Mutating a nanobody against a DUF2188 domain-containing protein

The target is a DUF2188 domain-containing protein from Actinomycetes.

Target sequence: MPNNNRRDVSPNSGNGWKVTKPGASKPTATSRTQSGAEKIAKKQTSDAGGGQVYIHNPKGVIRDADTVKPGNESPRKDTKPRSTDEP

Starting nanobody, numbered sequentially rather than by an antibody scheme: QVKLEESGGGLVQAGRSLRLSCAASEHLSSMLLLGWFRQAPGKERESVAVIDGELSTPSYADSVKGRFTISRDNAKKTLYLQMNSLKPEDTAVYYCAAHTRYQKTGFSWGQGTQVTVSS

Computed backbone of the complex, before any changes:
């Protein structure tokens, strides 16, 4: 079964960047910037129990990866992309 | 920590082929991502071909599609990059890369193998 905790950050078809789960056609979030989408993806993955965030280049090939700890992870504040109000 | 060792690089004439190999210290099935990256002098390292361990379809940079093929031999713990129809623009240091679940960020990298394509 696919890992429900994983999120992929990739270019959106129109403009900007999207966060997706493996196998899903509909994004769980979007952002105008890659760094914004990364922050959202890390938060979603952390909240889901930890897992992987894979970052794709503009052509869709994975270029970087992060392992994200479960939801109580950061000693720095949770000053997070959840303020983006994305789905 | 997984150890990766590349081989098969060298000097080759444009239009010819090379196969790169990457020996891993662990079974390839334990790795979440496996891939080849390259870095030409003065340029940033770029992804060339990546296999997602959960998905079976490899992804390729547009510049190498149709010419390069990534593959693996689980019994030999070896990842391959078959490079056909080489061009001078393919000249770079090629790195094998793996991401495992116990890494916090990024990839484990091999030391690289030089590929030089002469015109």
């Amino acid at each position: 079964m696919p890992n429900n905790n994983r999120r992929d950050v990739s270019p959106n078809s129109g403009n900007g960047w999207k966060v997706t789960k493996p196998g899903a056609s509909k994004p769980t979030a979007t952002s105008r910037t890659q760094s914004g989408a990364e922050k959202i993806a890390k938060k979603q993955t952390s909240d889901a129990g930890g897992g992987q965030v894979y970052i794709h280049n503009p052509k869709g090939v994975i270029r970087d990866a992060d392992t994200v700890k479960p939801g109580n992870e950061s000693p720095r504040k949770d000053t997070k992309p959840r303020s983006t109000d994305e789905p | 920590q997984v150890k990766l060792e590349e081989s098969g690089g060298g000097l080759v004439q444009a239009g010819r082929s090379l196969r790169l190999s990457c020996a891993a210290s662990e079974h390839l099935s334990s790795m979440l991502l496996l891939g080849w990256f390259r870095q030409a002098p003065g340029k940033e390292r770029e992804s060339v071909a990546v296999i997602d361990g959960e998905l079976s379809t490899p992804s390729y940079a547009d510049s190498v599609k149709g010419r390069f093929t990534i593959s693996r031999d689980n019994a030999k713990k070896t990842l391959y990059l078959q490079m056909n129809s080489l061009k001078p623009e393919d000249t770079a240091v090629y790195y094998c890369a793996a991401h495992t679940r116990y890494q916090k960020t990024g990839f484990s990298w091999g030391q690289g193998t030089q590929v030089t394509v002469s015109s």

All structures and outcomes here come from computed predictions, not from measurements.

Step 1. What does K104P do in the binder's CDR3, where Lys104 shares a backbone hydrogen bond with target Thr67 and lies near the like-charged target Lys69? Result: The mutation is predicted to be deleterious, and the starting design remains the running best. No reliable binding pose emerges. Proline removes the like charge but restricts the backbone, which this version of the loop may not tolerate.

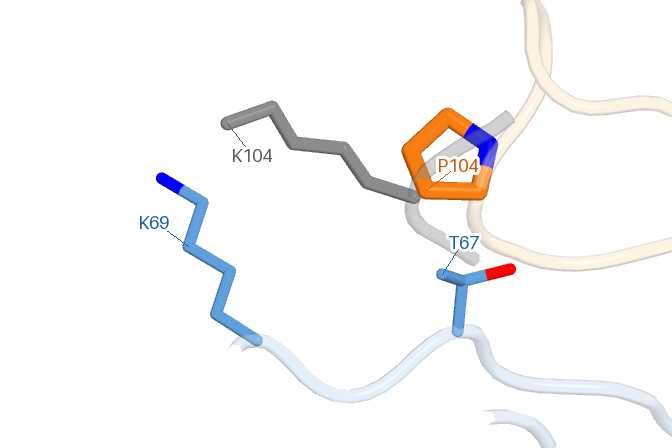
K104P beside target Thr67 and Lys69, with the old side chain in gray, the new one in orange and target residues in blue. Throughout, dashed lines are the polar contacts of just the one model drawn; the text follows the consensus of the predictions, so the two can differ.

Step 2. Leu33 in CDR1 rests against target Tyr54 and Ile62, so how does L33A fare? Result: It is predicted to be deleterious and is dropped. The binder cannot be placed with confidence, probably because alanine is too short to cover this hydrophobic patch.

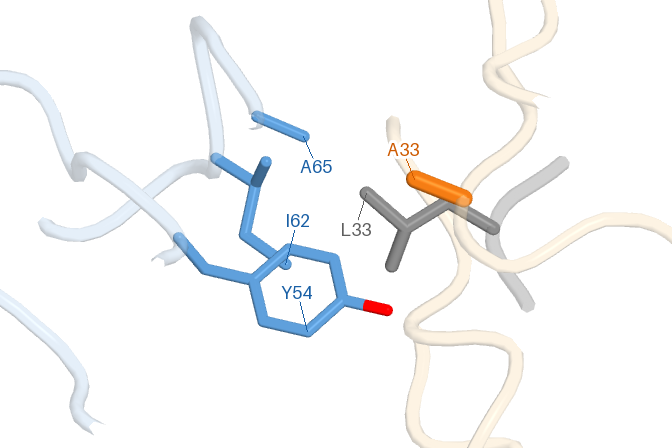
L33A with target Tyr54, Ile62 and Ala65.

Step 3. What follows from G106L in CDR3, where the backbone of Gly106 hydrogen-bonds to that of target Ala65? Result: The predicted effect is deleterious, so glycine stays. The pose becomes uncertain. A backbone lying this close to a target strand may leave no room for leucine's side chain.

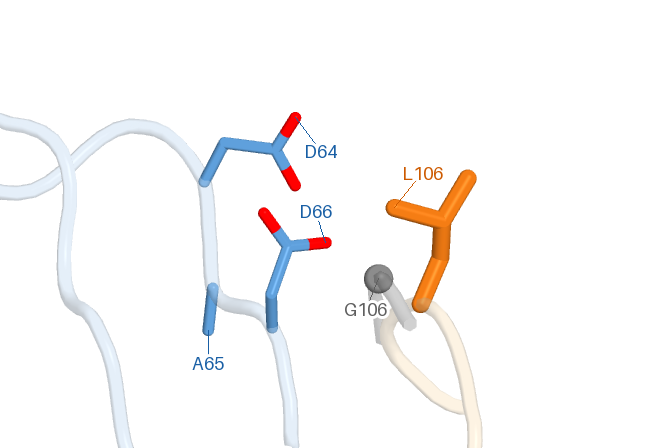
G106L laid onto the earlier pose, with target Asp64, Ala65 and Asp66.

Step 4. Binder Leu33 contacts target Tyr54 and Ile62, and Thr105 in CDR3 hydrogen-bonds to target Asp66. What do L33I and T105K do together? Result: The pair is predicted to be beneficial and becomes the running best. Ile33 meets Tyr54, Lys105 lies against Asp66 though near the like-charged target Lys42, and binder Phe107 gains contact with target Ala65. Lysine may suit its acidic neighbor, but neither mutation can be credited alone.

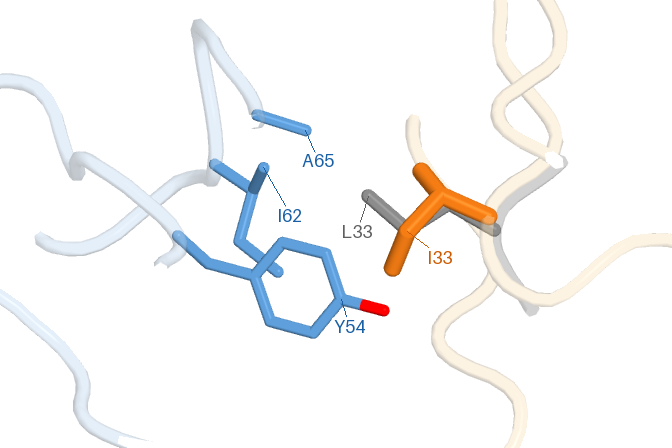
L33I with target Tyr54, Ile62 and Ala65.

Step 5. Ser59 in CDR2 only grazes target Val61, so what comes of S59D? Result: This step is predicted to be deleterious, and serine is kept. The model finds no dependable pose. A carboxylate may be costly to strip of water beside a nonpolar valine.

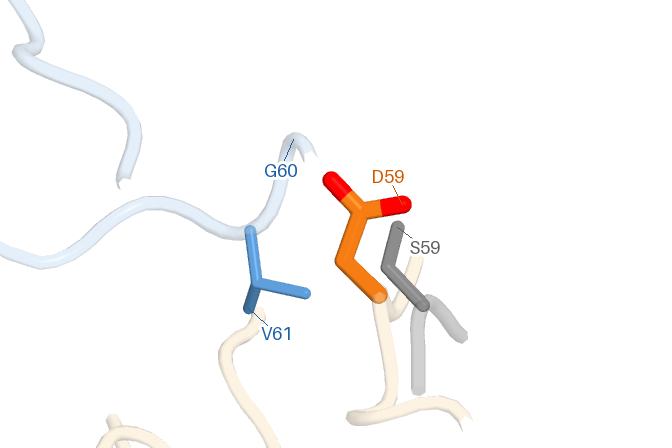
S59D with target Gly60 and Val61.

Step 6. How does K104P fare in the present running best, where Lys104 still bonds backbone to backbone with target Thr67? Result: This time it is predicted to be beneficial and is carried forward. Pro104 only brushes target Asp66 and Thr67. Binder His99 gains a hydrogen bond to target Tyr54 and loses contact with Asp66, binder Glu54 loses its salt bridge to target Arg6, and binder Asp52 nears the like-charged target Asp8. These contacts do not explain the gain, but the contrast with step 1 suggests that proline's effect depends on L33I, T105K or both.

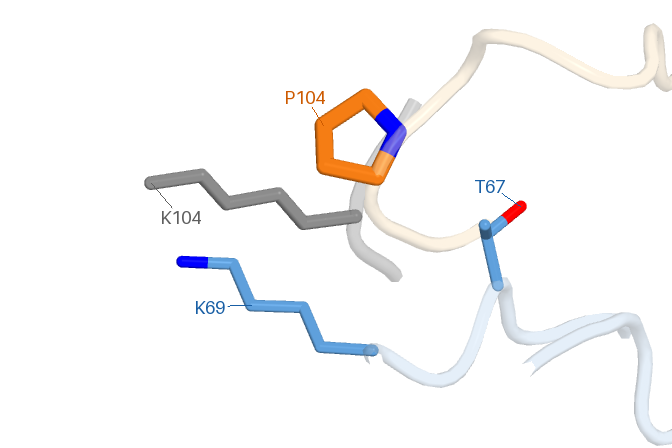
K104P with target Thr67 and Lys69.

Step 7. In CDR3, Arg101 touches and hydrogen-bonds to target Asn4, while the Gln103 backbone bonds to target Thr67. What happens with R101P plus Q103L? Result: The combination is predicted to be deleterious and is set aside. Leu103 keeps the backbone bond, while Pro101 only skims target Gln52 and Thr67. Losing the Asn4 contact may matter, though this step does not separate the two mutations.

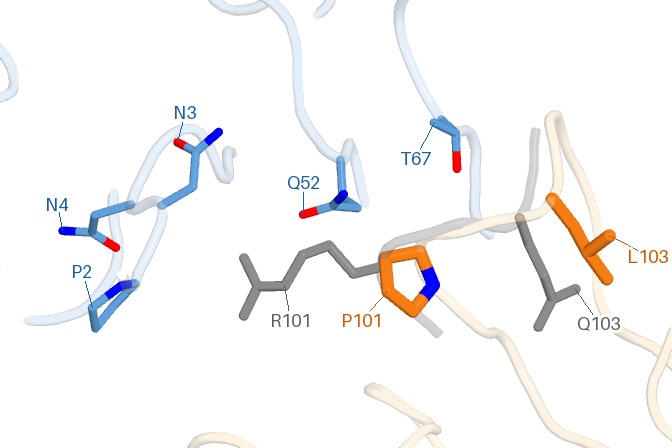
R101P and Q103L with target Pro2, Asn3, Asn4, Gln52 and Thr67.

Step 8. Pro58 in CDR2 has no consistent target contact, and binder Gln103 holds target Thr67 through its backbone. What about P58T with Q103L? Result: Together they are predicted to be beneficial, giving a new running best. Thr58 also lacks a regular partner, and Leu103 retains the bond. Binder Glu54 regains its salt bridge to target Arg6, which binder Leu55 now touches too. Binder Asp52 is no longer near target Asp8, and binder His99 switches a hydrogen bond from target Tyr54 to Gln52. Removing proline might let CDR2 settle differently, but its contribution is not isolated.

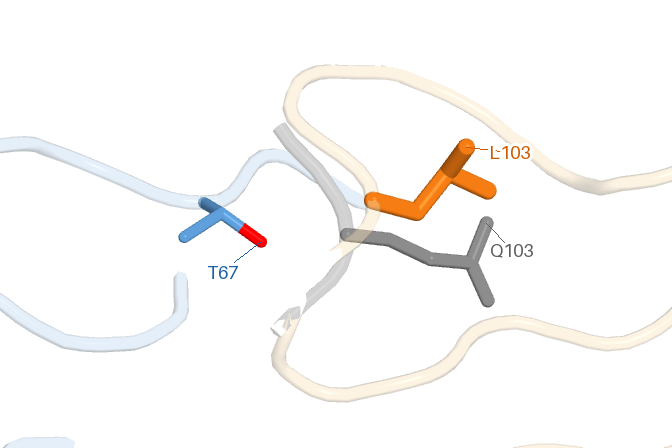
Q103L with target Thr67.

Step 9. With binder Arg101 now lying against target Met1, what does R101P do alone? Result: It is predicted to be neutral, and the running best stands. Pro101 makes only glancing contact with target Gln52 and Thr67, so the lost Met1 contact seems to contribute little.

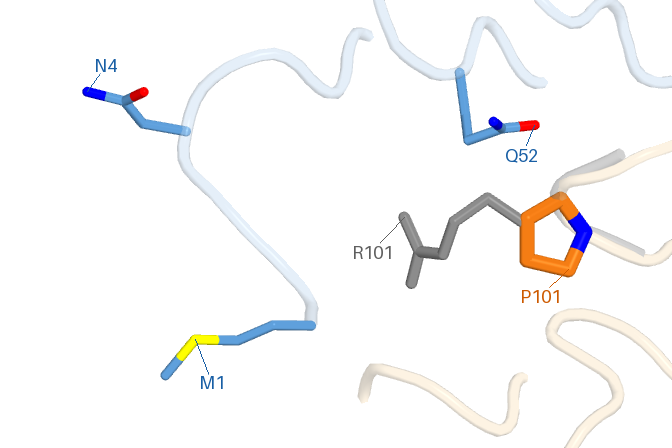
R101P with target Met1, Asn4 and Gln52.

Step 10. How does S59F affect CDR2, where Ser59 now sits against target Val61? Result: A deleterious effect is predicted, and the mutation is dropped. Phe59 still contacts Val61, so the contacts offer no clear cause. The ring may simply be too bulky here.

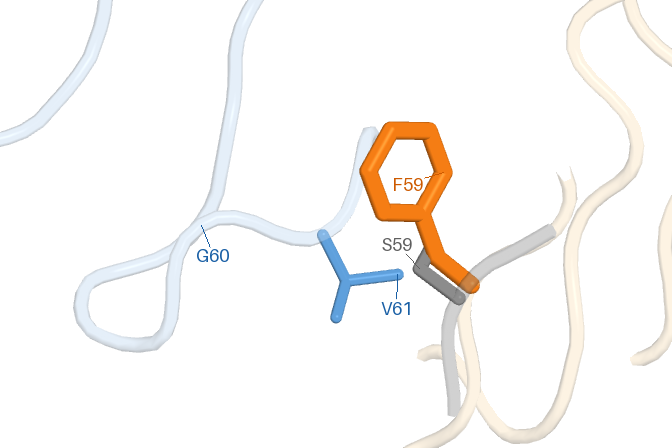
S59F with target Gly60 and Val61.

Step 11. What is the effect of R101K, which keeps the positive charge where binder Arg101 meets target Met1? Result: The swap is predicted to be neutral, so arginine remains. Lys101 lightly touches target Gln52 and Thr67. As in step 9, this design appears fairly indifferent to the side chain here.

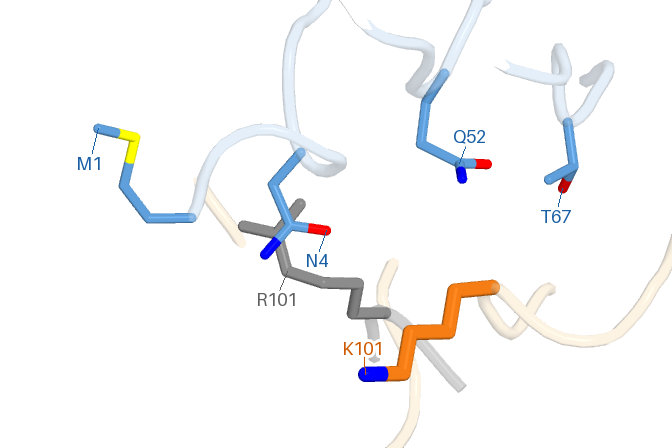
R101K with target Met1, Asn4, Gln52 and Thr67.

Step 12. Ile33 in CDR1 now leans on both Tyr54 and Ile62 of the target, so what does I33D do? Result: It is predicted to be strongly deleterious and is discarded. No trustworthy pose remains. Aspartate probably both gives up nonpolar contact and brings a charge to a hydrophobic surface.

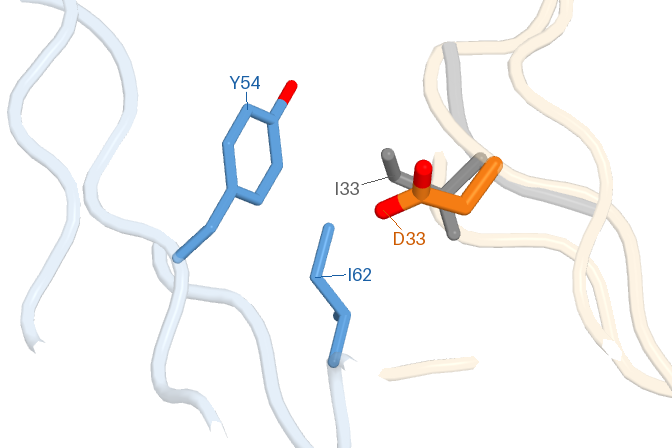
I33D laid onto the earlier pose, with target Tyr54 and Ile62.

Step 13. What if I33K puts a positive charge where binder Ile33 meets target Tyr54 and Ile62? Result: This too is predicted to be strongly deleterious, and isoleucine stays. The pose is again uncertain. With alanine, aspartate and lysine all disfavored, the patch seems to need a sizeable nonpolar side chain.

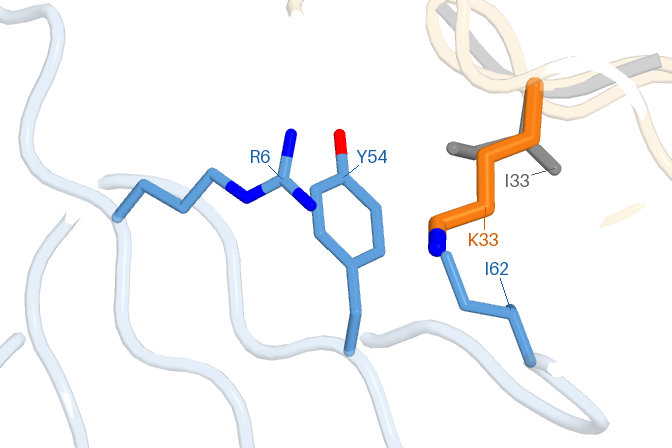
I33K laid onto the earlier pose, with target Arg6, Tyr54 and Ile62.

Step 14. Leu103 in CDR3 hydrogen-bonds to target Thr67 through its backbone. How does L103D fare? Result: The mutation is predicted to be beneficial and joins the running best. Asp103 keeps that bond, while binder Pro104 loses a backbone bond it had acquired to Thr67. Binder Leu55 shifts from target Arg6 to Pro22, and binder His99 hydrogen-bonds to target Tyr54 instead of Gln52, which it still touches. A backbone contact can accommodate varied side chains, but why aspartate is preferred is unclear.

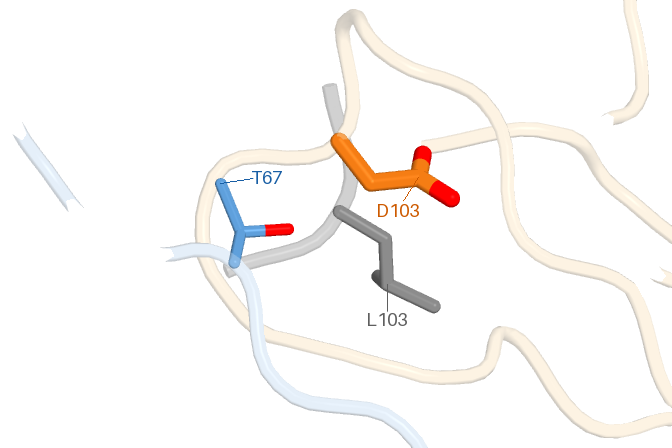
L103D with target Thr67.

Step 15. What comes of S59Y, at the contact between binder Ser59 and target Val61? Result: The predicted effect is strongly deleterious, leaving the running best unchanged. Tyr59 still reaches Val61. As with phenylalanine, the contacts do not account for the loss, though crowding is plausible.

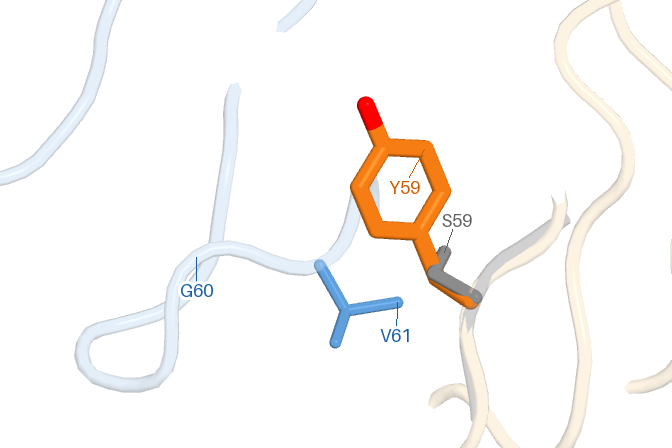
S59Y with target Gly60 and Val61.

Step 16. Asp52 in CDR2 forms a salt bridge with target Arg6, and Phe107 in CDR3 lies over target Asp64 and Ala65. What do D52Q and F107Y do together? Result: They are predicted to be strongly deleterious, and neither is kept. The binder has no reliable placement. Glutamine removes the charge that pairs with Arg6, and tyrosine adds a hydroxyl that may not fit, so either or both could be responsible.

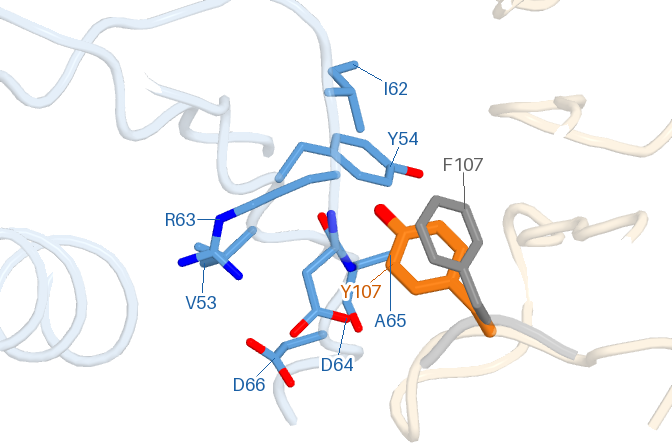
F107Y laid onto the earlier pose, with target residues including Arg63, Asp64 and Ala65.

Step 17. Leu32 in CDR1 contacts target Gln52, so what does L32I change? Result: It is predicted to be beneficial and becomes the running best. Ile32 keeps Gln52 and also reaches target Tyr54. Branching closer to the backbone probably fits this surface better while preserving nonpolar character.

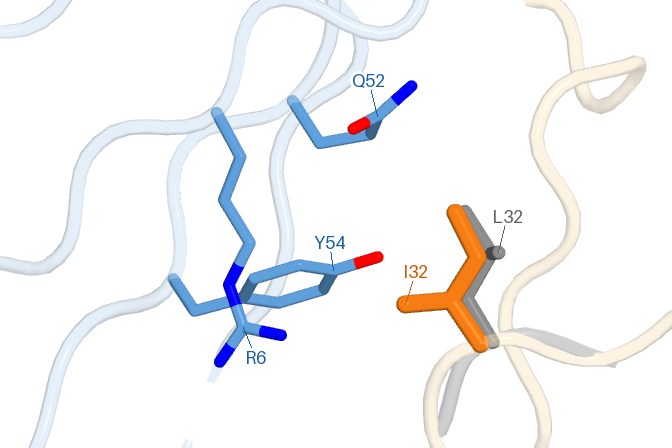
L32I with target Arg6, Gln52 and Tyr54.

The best design overall comes from step 17 and carries L32I, L33I, P58T, Q103D, K104P and T105K relative to the start. It is predicted to be far better than the starting nanobody, with a confidently modelled interface.

Final sequence: QVKLEESGGGLVQAGRSLRLSCAASEHLSSMIILGWFRQAPGKERESVAVIDGELSTTSYADSVKGRFTISRDNAKKTLYLQMNSLKPEDTAVYYCAAHTRYDPKGFSWGQGTQVTVSS

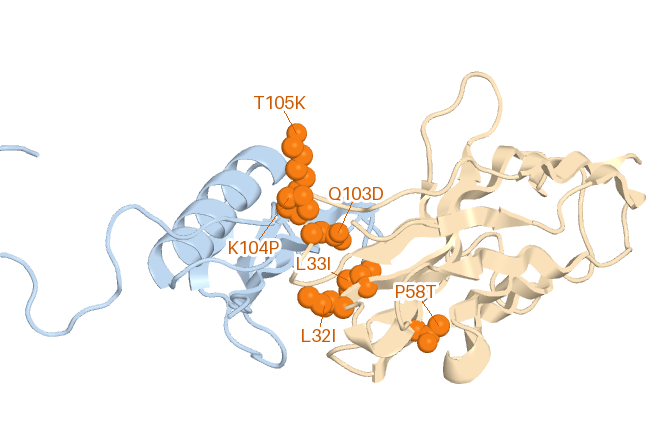
The whole final complex, with the target in pale blue, the binder in pale orange and side chains that differ from the start as orange spheres.

What does this target want from a binder? The predictions favor branched nonpolar side chains at binder positions 32 and 33, covering target Gln52, Tyr54 and Ile62. Acidic residues meet the target's positive charges, with binder Asp52 and Glu54 at target Arg6 and binder Asp62 at target Lys59, although none was mutated alone. A small serine at binder position 59 joins Ser47 and Val50 around target Val61, and framework Phe37 rests on target Arg63.

In CDR3, the favored design follows the target strand from Asp64 to Thr67. The backbones of binder Asp103 and Lys105 bond to Thr67, position 106 stays glycine, and Phe107 covers Asp64 and Ala65. Binder His99 hydrogen-bonds to target Tyr54 and Thr67, while position 101 appears more permissive.

The predictions disfavor alanine or a charge at binder position 33, aspartate or an aromatic ring at 59, leucine at 106, and D52Q combined with F107Y. Proline at 104 is favored only in the later background, so a mutation's predicted value can depend on the rest of the design.